Designing a minibinder against a Thiothrix DUF3558 protein

A tyrosine on one of the target's loops is the most distinctive landmark of this site, which also takes in a stretch of β-strands with mixed hydrophobic and polar side chains and several prolines. The target is a DUF3558 domain-containing protein from Thiothrix, possibly just one domain of it, and the binder is a 63-residue helical minibinder.

Target: MKKYNKIFATVFFLTLLPLSACGKGATEPQAEKASEIKPVDVCNLLTQVEVDSLFGKSVGAGKPDSAVPHVQGCIWPATGIPSFILQVLPAPASVHSSIDPGESYQVIDLEGLGDQAAVAIQQANPQYGTATGVAILGLAKGDYMVTLSPVRLDIQESSPQFELLKKLANNAVQKL

Starting binder: MSEKEKKRKELKKELFKLFFKLIIYLQIILENKENGNEEAKEKFKKLYDEALEAYKKVLKELE

Predicted starting complex, target first:
Amino acid sequence: MKKYNKIFATVFFLTLLPLSACGKGATEPQAEKASEIKPVDVCNLLTQVEVDSLFGKSVGAGKPDSAVPHVQGCIWPATGIPSFILQVLPAPASVHSSIDPGESYQVIDLEGLGDQAAVAIQQANPQYGTATGVAILGLAKGDYMVTLSPVRLDIQESSPQFELLKKLANNAVQKL
Amino acid sequence: MSEKEKKRKELKKELFKLFFKLIIYLQIILENKENGNEEAKEKFKKLYDEALEAYKKVLKELE
């Protein structure tokens, strides 16, 4: 088929090692001293019905990911190319500033969600091959922040899927 | 707030920024791979690798 599928699979195995580290368990012994969050079963923070609704189809169970210290996550689908990532972090002082990568993103505060919430909107940049869309939604409540990253789901701020994304963030953080 | 607590808070802020750069760079890598823009994909893979190394260094300093 298209050669991009072959290149994509190769790059993703290399770039996914930090996110889904087979055999990286031995490199995390130092993380437990610096961790301020108890272990969380992140894949259970959303039901399968909830995740399937976001995708608009059945996508099966997610895959747990703890490759990045102090960040616990779940990736859907469990195999192949990641499309949606849910992560749990310690609550930051400011969600807005925490999810602001700077260039080419607009961060918007979201009212009425948790203690603080914000969304980072990627701006189209043809030179970098990027399109406008939701990049990260962050929601903090109590000691935790959840982040929802539709890395391969095209969700626009004006779409019904964005309202669903906000609802899922709230449902996930309430189980913490 | 003590100087030790101030330093620790600043390091945690930097750690969050680096972590979210990893997510952003991953998304850009995926978009350019799908579009067939190999030059941009490789550029952002390099940025991803650099951010991951910086993340690990900041984390080690938090110990």
């Amino acid at each position: 088929m298209k050669k991009y599928n072959k290149i994509f699979a190769t790059v993703f195995f290399l770039t996914l090692l930090p996110l889904s580290a087979c055999g990286k368990g031995a490199t995390e012994p130092q993380a437990e001293k610096a961790s301020e969050i108890k272990p969380v079963d992140v894949c259970n923070l959303l039901t399968q019905v909830e995740v399937d609704s976001l995708f608009g189809k059945s996508v099966g169970a997610g895959k747990p990911d703890s490759a990045v210290p102090h960040v616990q996550g779940c990736i859907w689908p469990a195999t192949g190319i990641p499309s949606f990532i849910l992560q749990v972090l310690p609550a930051p002082a400011s969600v807005h500033s925490s999810i602001d990568p700077g260039e080419s993103y607009q961060v918007i505060d979201l009212e009425g969600l948790g203690d603080q919430a914000a969304v980072a909107i990627q701006q189209a940049n043809p030179q970098y091959g990027t399109a406008t869309g939701v990049a990260i939604l962050g929601l903090a409540k109590g000691d935790y922040m959840v982040t929802l990253s539709p890395v391969r789901l095209d969700i626009q701020e004006s779409s019904p899927q964005f309202e669903l994304l906000k609802k899922l963030a709230n449902n996930a953080v309430q189980k913490l | 707030m003590s100087e030790k607590e101030k330093k620790r808070k600043e390091l945690k802020k930097e750690l969050f920024k680096l972590f979210f750069k990893l997510i952003i760079y991953l998304q850009i890598i995926l978009e350019n791979k799908e579009n067939g823009n190999e030059e941009a994909k490789e550029k952002f893979k390099k940025l991803y690798d650099e951010a991951l190394e910086a993340y690990k260094k900041v984390l080690k300093e938090l110990e």

All structures here are computed, as is each gain or loss in binding, and no measurement confirms them.

At the start, the binder's first helix makes most of the contacts, while its second helix reaches the target's Y128 and the loop around P69. Mutations are always in the binder, and each variant is built on the running best and compared with it.

1. F16L with L30S is predicted to diminish binding sharply. In the starting design, F16 rests against the target's L89, P90, P92 and M145, and L30, farther along helix 1, meets the target's F8, I81, V151 and R152. The variant cannot be placed reliably. Both mutations remove hydrophobic surface, so either could be responsible.

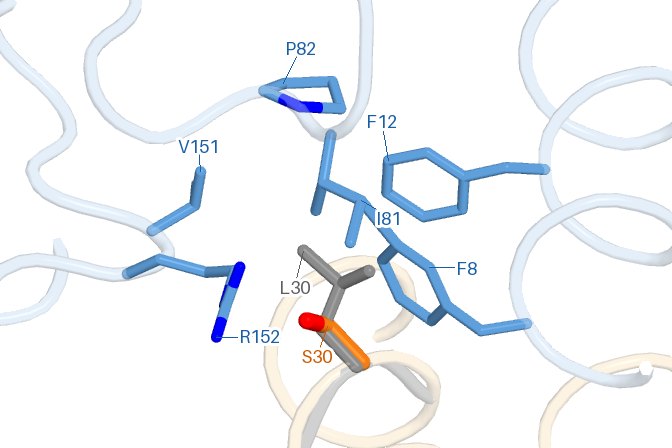
L30S overlaid on the earlier pose near target I81, V151 and R152, with the old side chain gray, the new one orange and target residues blue. In every panel, a dashed line is a polar contact in that particular model; the text follows the consensus of the predictions, so the two can differ.

2. I24F with Y48S is a far poorer predicted binder. I24 in helix 1 fits against the target's P101, Y105 and I136, where a rigid ring may be too bulky. Y48 in helix 2 has no lasting target contact, though it could support the binder's own fold. No dependable pose emerges to tell these ideas apart.

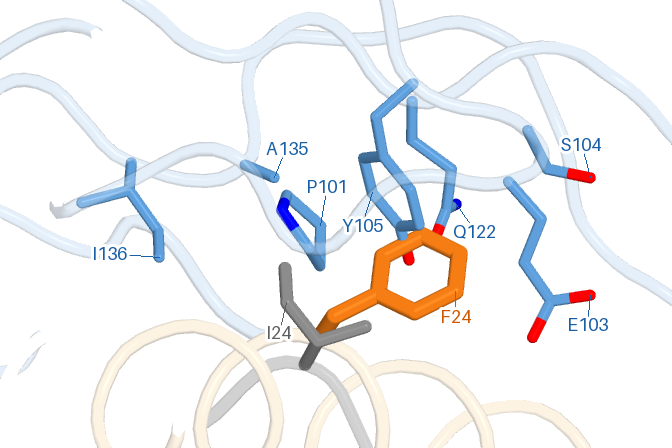
I24F overlaid on the earlier pose, with target P101, Y105 and I136.

3. L30N with Y48H is predicted to weaken binding greatly. Asparagine puts a polar amide where leucine covers the target's I81 and V151, and histidine gives position 48 a smaller, more polar ring. With the binding mode uncertain, a poor match to that nonpolar patch is only a plausible cause.

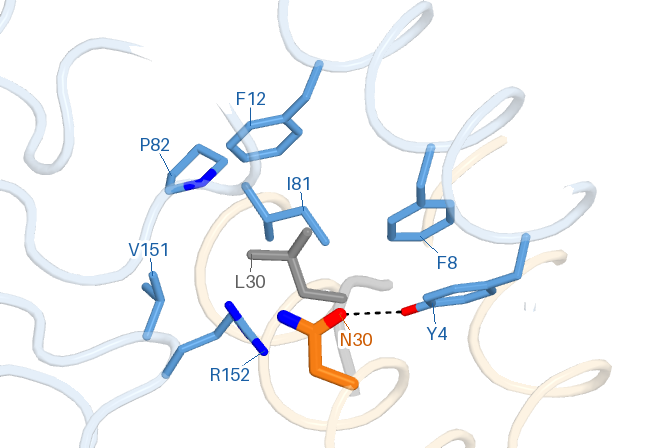
L30N with target I81, P82, V151 and R152.

4. Q27A with Y48S makes a much poorer predicted binder, so the starting design remains the running best. Q27 in helix 1 lies against the target's A135 and V151, which alanine may be too short to reach. The complex is again unresolved, and since Y48S also appears in variant 2, the loss cannot be pinned on Q27A.

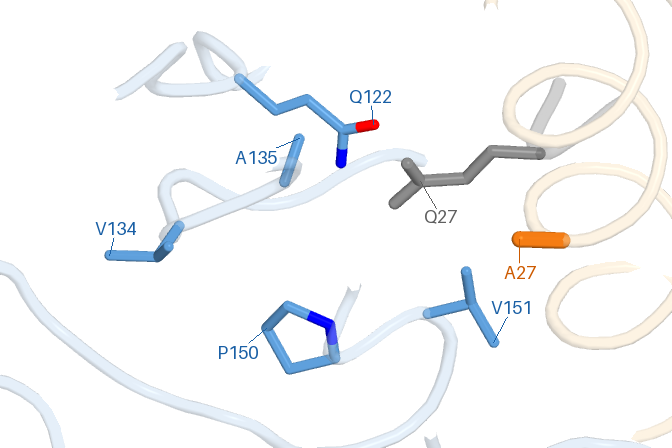
Q27A with target Q122, A135 and V151.

5. F16Y with E31R is predicted to boost binding, and both mutations carry forward. The pose shifts. Y16 keeps an aromatic ring against the target's L89, P92 and M145, adds S98, and hydrogen bonds to the backbone of P90. At position 31 in helix 1, glutamate's hydrogen bond to target Q122 and contact with T130 give way to arginine's salt bridge with target D154 and hydrogen bond to the V151 backbone. Both new side chains find polar partners, so either or both may account for the gain.

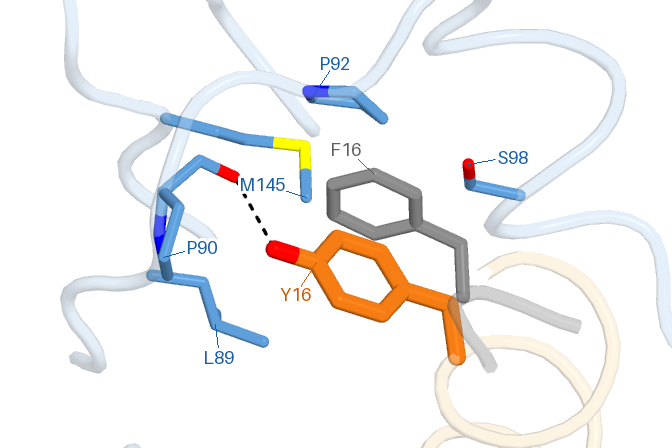
F16Y with target L89, P90, P92, S98 and M145.

6. I24M with Y48L is predicted to diminish binding severely. Flexible methionine replaces the branched isoleucine beside the target's P101 and Y105, and no trustworthy pose results. Leucine keeps position 48 hydrophobic, so if the trouble lies there, hydrophobicity alone is not enough.

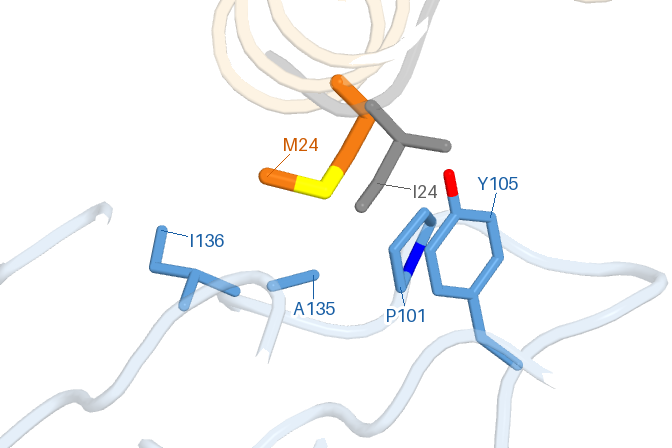
I24M with target P101, Y105, A135 and I136.

7. K43P with Y55L is a far poorer predicted binder. Both sit in helix 2. Y55 leans on the target's V68 and hydrogen bonds to the P69 backbone, whereas L55 holds no contact. K43 only grazes target Y128, but proline lacks a backbone NH and may distort the helix. The binder also loses the R31 salt bridge and L59's contact with target P69, so the disturbance extends beyond the mutated positions.

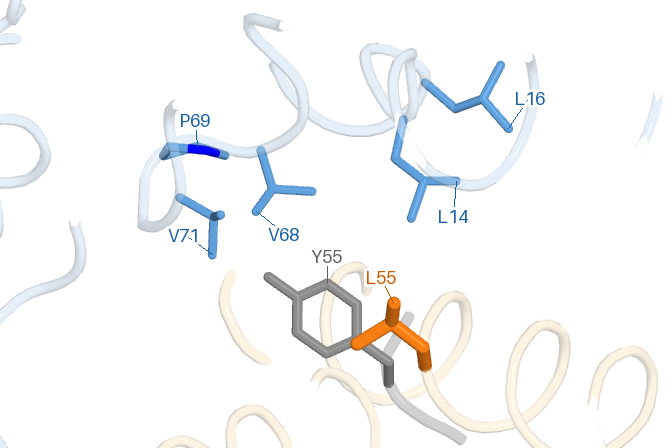
Y55L with target V68, P69 and V71.

8. Y16W with F19T leaves predicted binding about the same, and neither is kept. W16 sits on the target's L89, P90 and P92 without tyrosine's hydrogen bond. F19 in helix 1 spans the target's V68, V71, Q87 and L89, while the small T19 reaches only V68. The pose shifts, bringing binder I23 onto target V68 and binder L52 onto P69 as L59 leaves it. This repacking may offset the losses.

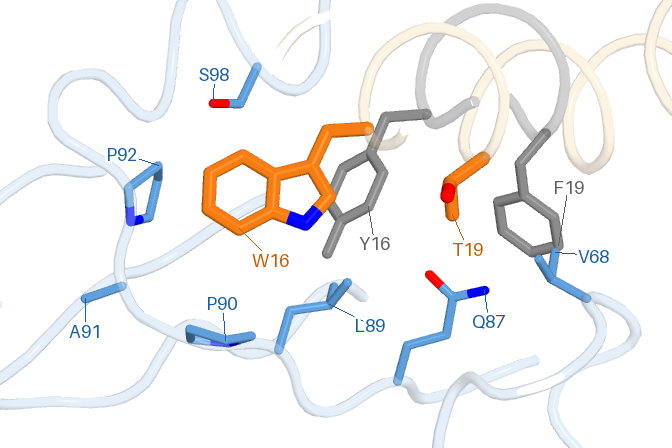
Y16W and F19T with target V68, Q87, L89, P90 and P92.

9. L22M with N32G is predicted to strengthen binding and becomes the running best. In helix 1, L22 has no stable partner, but the longer M22 reaches the target's V68. G32, near the end of that helix, gives up asparagine's hydrogen bond to the target's Y128 backbone. In the shifted pose, binder L30 gains target P82, binder N37 hydrogen bonds to the Q127 backbone, and binder K56 meets P69, although R31 loses its bond to V151. Glycine may let the turn between the helices settle differently, but its effect cannot be separated from methionine's.

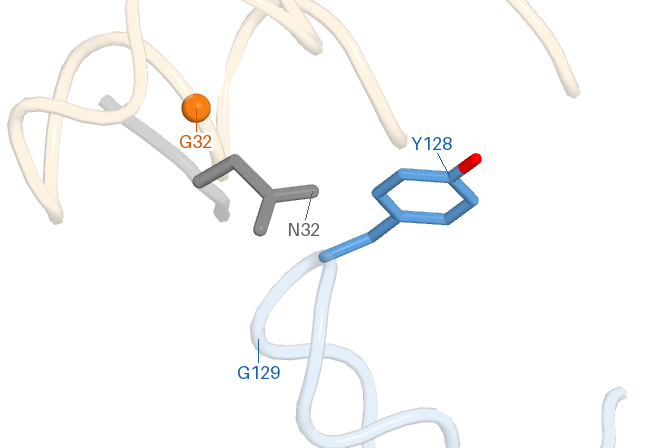
N32G with target Y128 and G129.

10. R31K with K43R is a poorer predicted binder. R31 lies against the target's R152 and forms a salt bridge with D154, while K31 merely brushes that loop. Both K43 and R43 hydrogen bond to target Y128, which makes position 31 the likelier culprit. Lysine keeps the charge but lacks arginine's reach and broad guanidinium group. Elsewhere, binder M22 and K56 lose their contacts as a few others form.

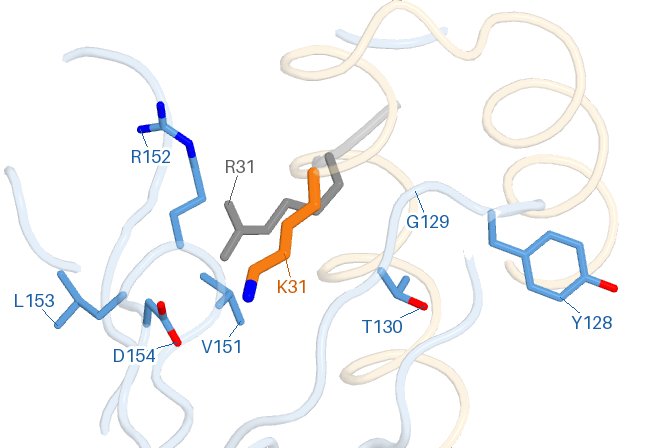
R31K with target G129, V151, R152 and D154.

11. R31F with Y48Q is predicted to weaken binding drastically. Phenylalanine cannot replace the salt bridge to target D154, and glutamine removes a ring that by now lightly touches target V68. No convincing pose is found, leaving each mutation's share unknown.

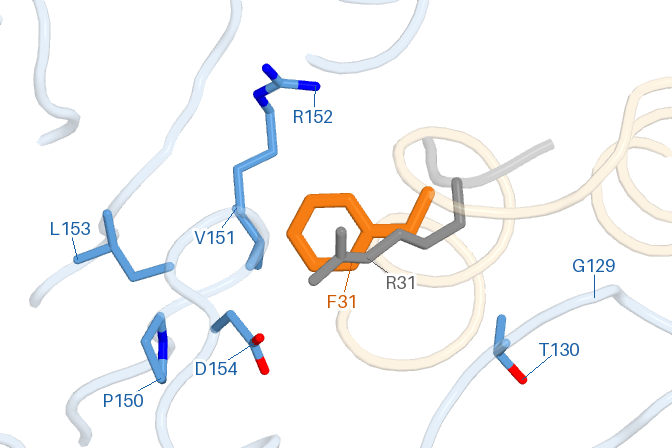
R31F with target V151, R152 and D154.

12. L30D with Y48G gives a much poorer predicted binder. D30 makes a salt bridge with the target's R152 but abandons leucine's contacts with I81, P82 and V151. G48 touches nothing on the target and may destabilize helix 2. The pose shifts, and binder M22 leaves target V68 while F19 leaves L89. The new charge pair apparently cannot make up for the lost packing, the glycine, or both.

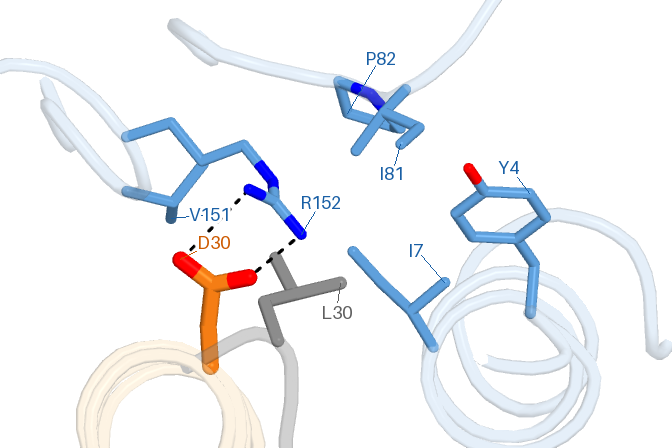
L30D with target I81, P82, V151 and R152.

13. F19Y with I23M is a better predicted binder, and both mutations join the running best. Y19 keeps the target's V71, Q87 and L89, trades V68 for I136 and T147, and hydrogen bonds to Q87 and T147. Tyrosine seems well suited to strands that mix polar and nonpolar side chains. One helical turn along, M23 contacts the target's I85 and Q87 in place of isoleucine's I136. Binder F20 also moves from target S98, M145 and T147 to D100, P101 and A120. The gain belongs to the pair.

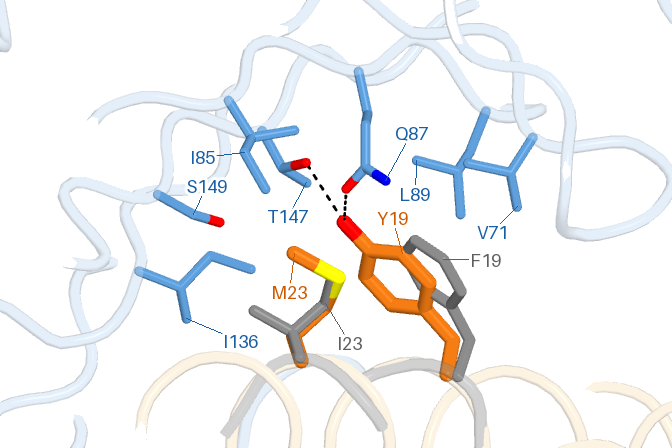
F19Y and I23M with target I85, Q87, L89, I136 and T147.

14. R31D with N37V is predicted to diminish binding heavily. In the running best, R31 pairs with target D154 and has regained its bond to the V151 backbone, while N37, in the binder's loop, bonds to the target's Q127 backbone. Aspartate could repel D154, and valine's side chain cannot hydrogen bond. These remain inferences, since the variant has no reliable pose.

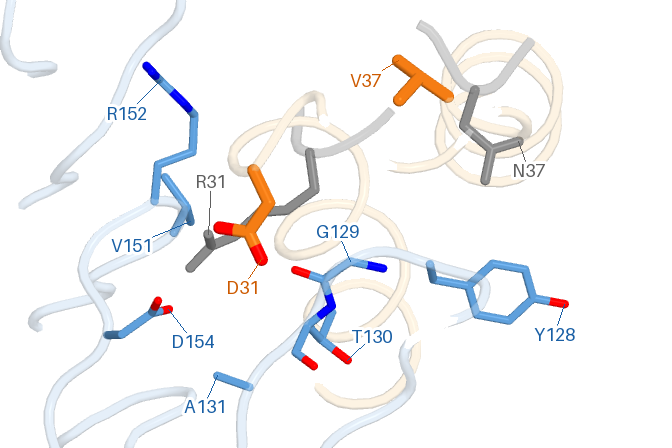
R31D and N37V overlaid on the earlier pose, with target Y128, V151, R152 and D154.

15. Q27N with A40M is predicted to weaken binding. Q27 now hydrogen bonds to the target's Q122 and rests on V151, but N27, one methylene shorter, only skims them. Position 40 in helix 2 contacts target Y128 as either alanine or methionine, so the lost reach at 27 is the more likely explanation.

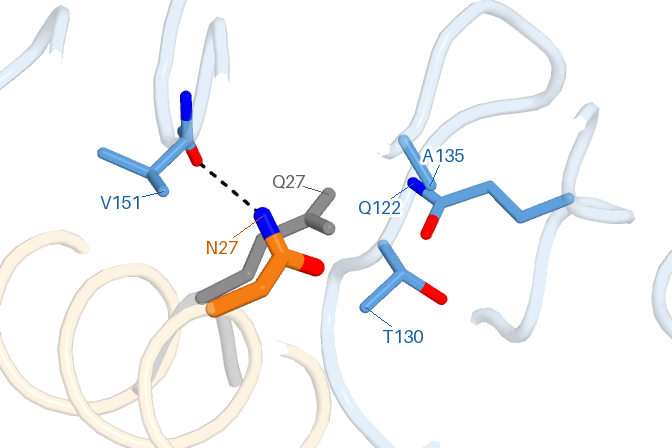
Q27N with target Q122, T130 and V151.

16. F20L with L30N is a far poorer predicted binder. F20, in helix 1, covers the target's I99, D100, P101, A120 and I136, of which L20 retains I99 and I136. N30 keeps only target I81. The pose shifts, with binder L15 moving onto target V68 and P69 and binder Y16 losing its hydrogen bond and part of its packing. Shrinking both hydrophobic contacts probably unseats the helix.

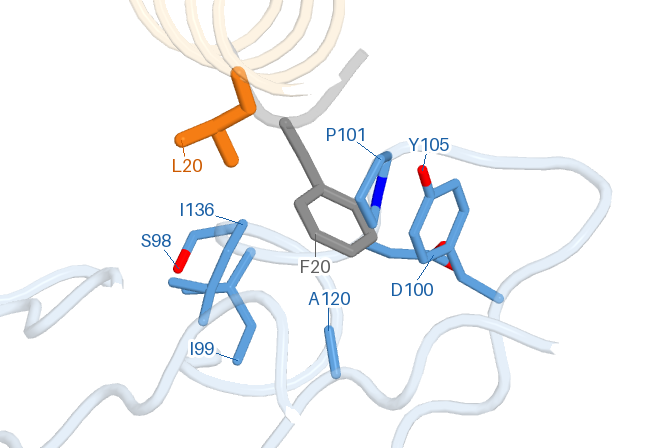
F20L with target I99, D100, P101, A120 and I136.

17. Y19R with R31M is predicted to diminish binding. R19 still hydrogen bonds to the target's Q87 and T147 but no longer packs against V71 or I136. M31 stays against the target's G129 and R152 without the salt bridge or backbone bond. Binder Q27 also loses its bond to target Q122. Each replacement seems to do only part of the original residue's job.

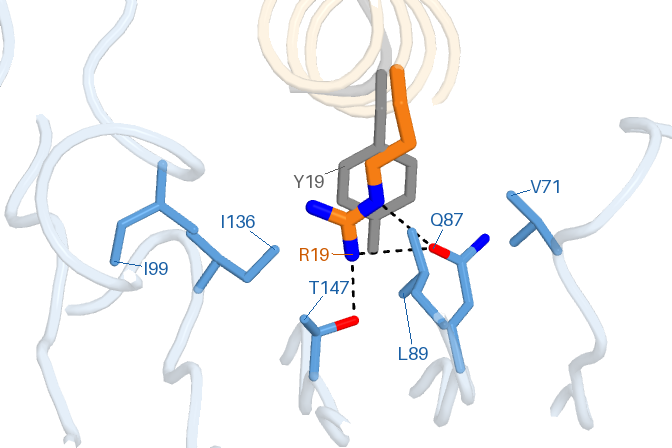
Y19R with target V71, Q87, L89, I136 and T147.

The best design overall is variant 13, a far better predicted binder than the start, with a confidently modelled interface. It carries F16Y, F19Y, L22M, I23M, E31R and N32G.

Final binder: MSEKEKKRKELKKELYKLYFKMMIYLQIILRGKENGNEEAKEKFKKLYDEALEAYKKVLKELE

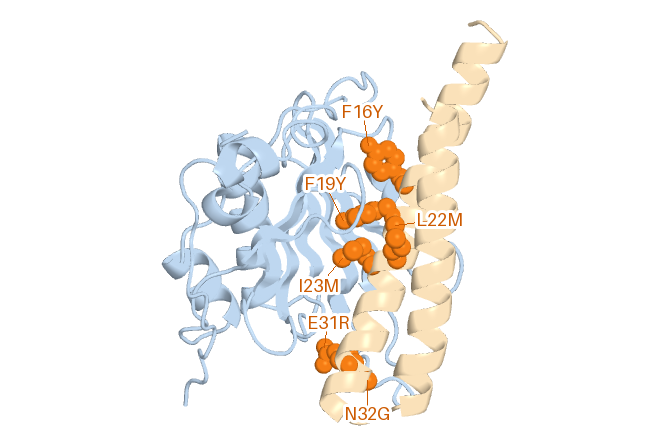
The whole final complex, with the target pale blue, the binder pale orange and the side chains that differ from the start as orange spheres.

The predictions favor a first helix that combines aromatic packing with well-placed hydrogen bonds, although mutations always come in pairs here and single-position preferences are inferred. Binder Y16 reaches the target's P90 backbone, Y19 bonds to target Q87 and T147, and F20 covers the patch around target I99 and I136. Methionines at 22 and 23 and isoleucine at 24 extend the hydrophobic face. Farther along, the favored binder residues are glutamine at 27 to reach target Q122, leucine at 30 against target I81, P82 and V151, and arginine at 31 for target D154, followed by glycine at 32. Binder E34 pairs with target R152, while helix 2 holds target Y128 through A40, K43 and F44 and the P69 loop through Y55 and its neighbors.

The predictions argue against polar residues at binder position 30, shorter side chains at 27, giving up arginine at 31 even for lysine, and proline within helix 2. They also counsel keeping Y48: despite its scant contact with the target, every variant that replaces it is a much poorer predicted binder.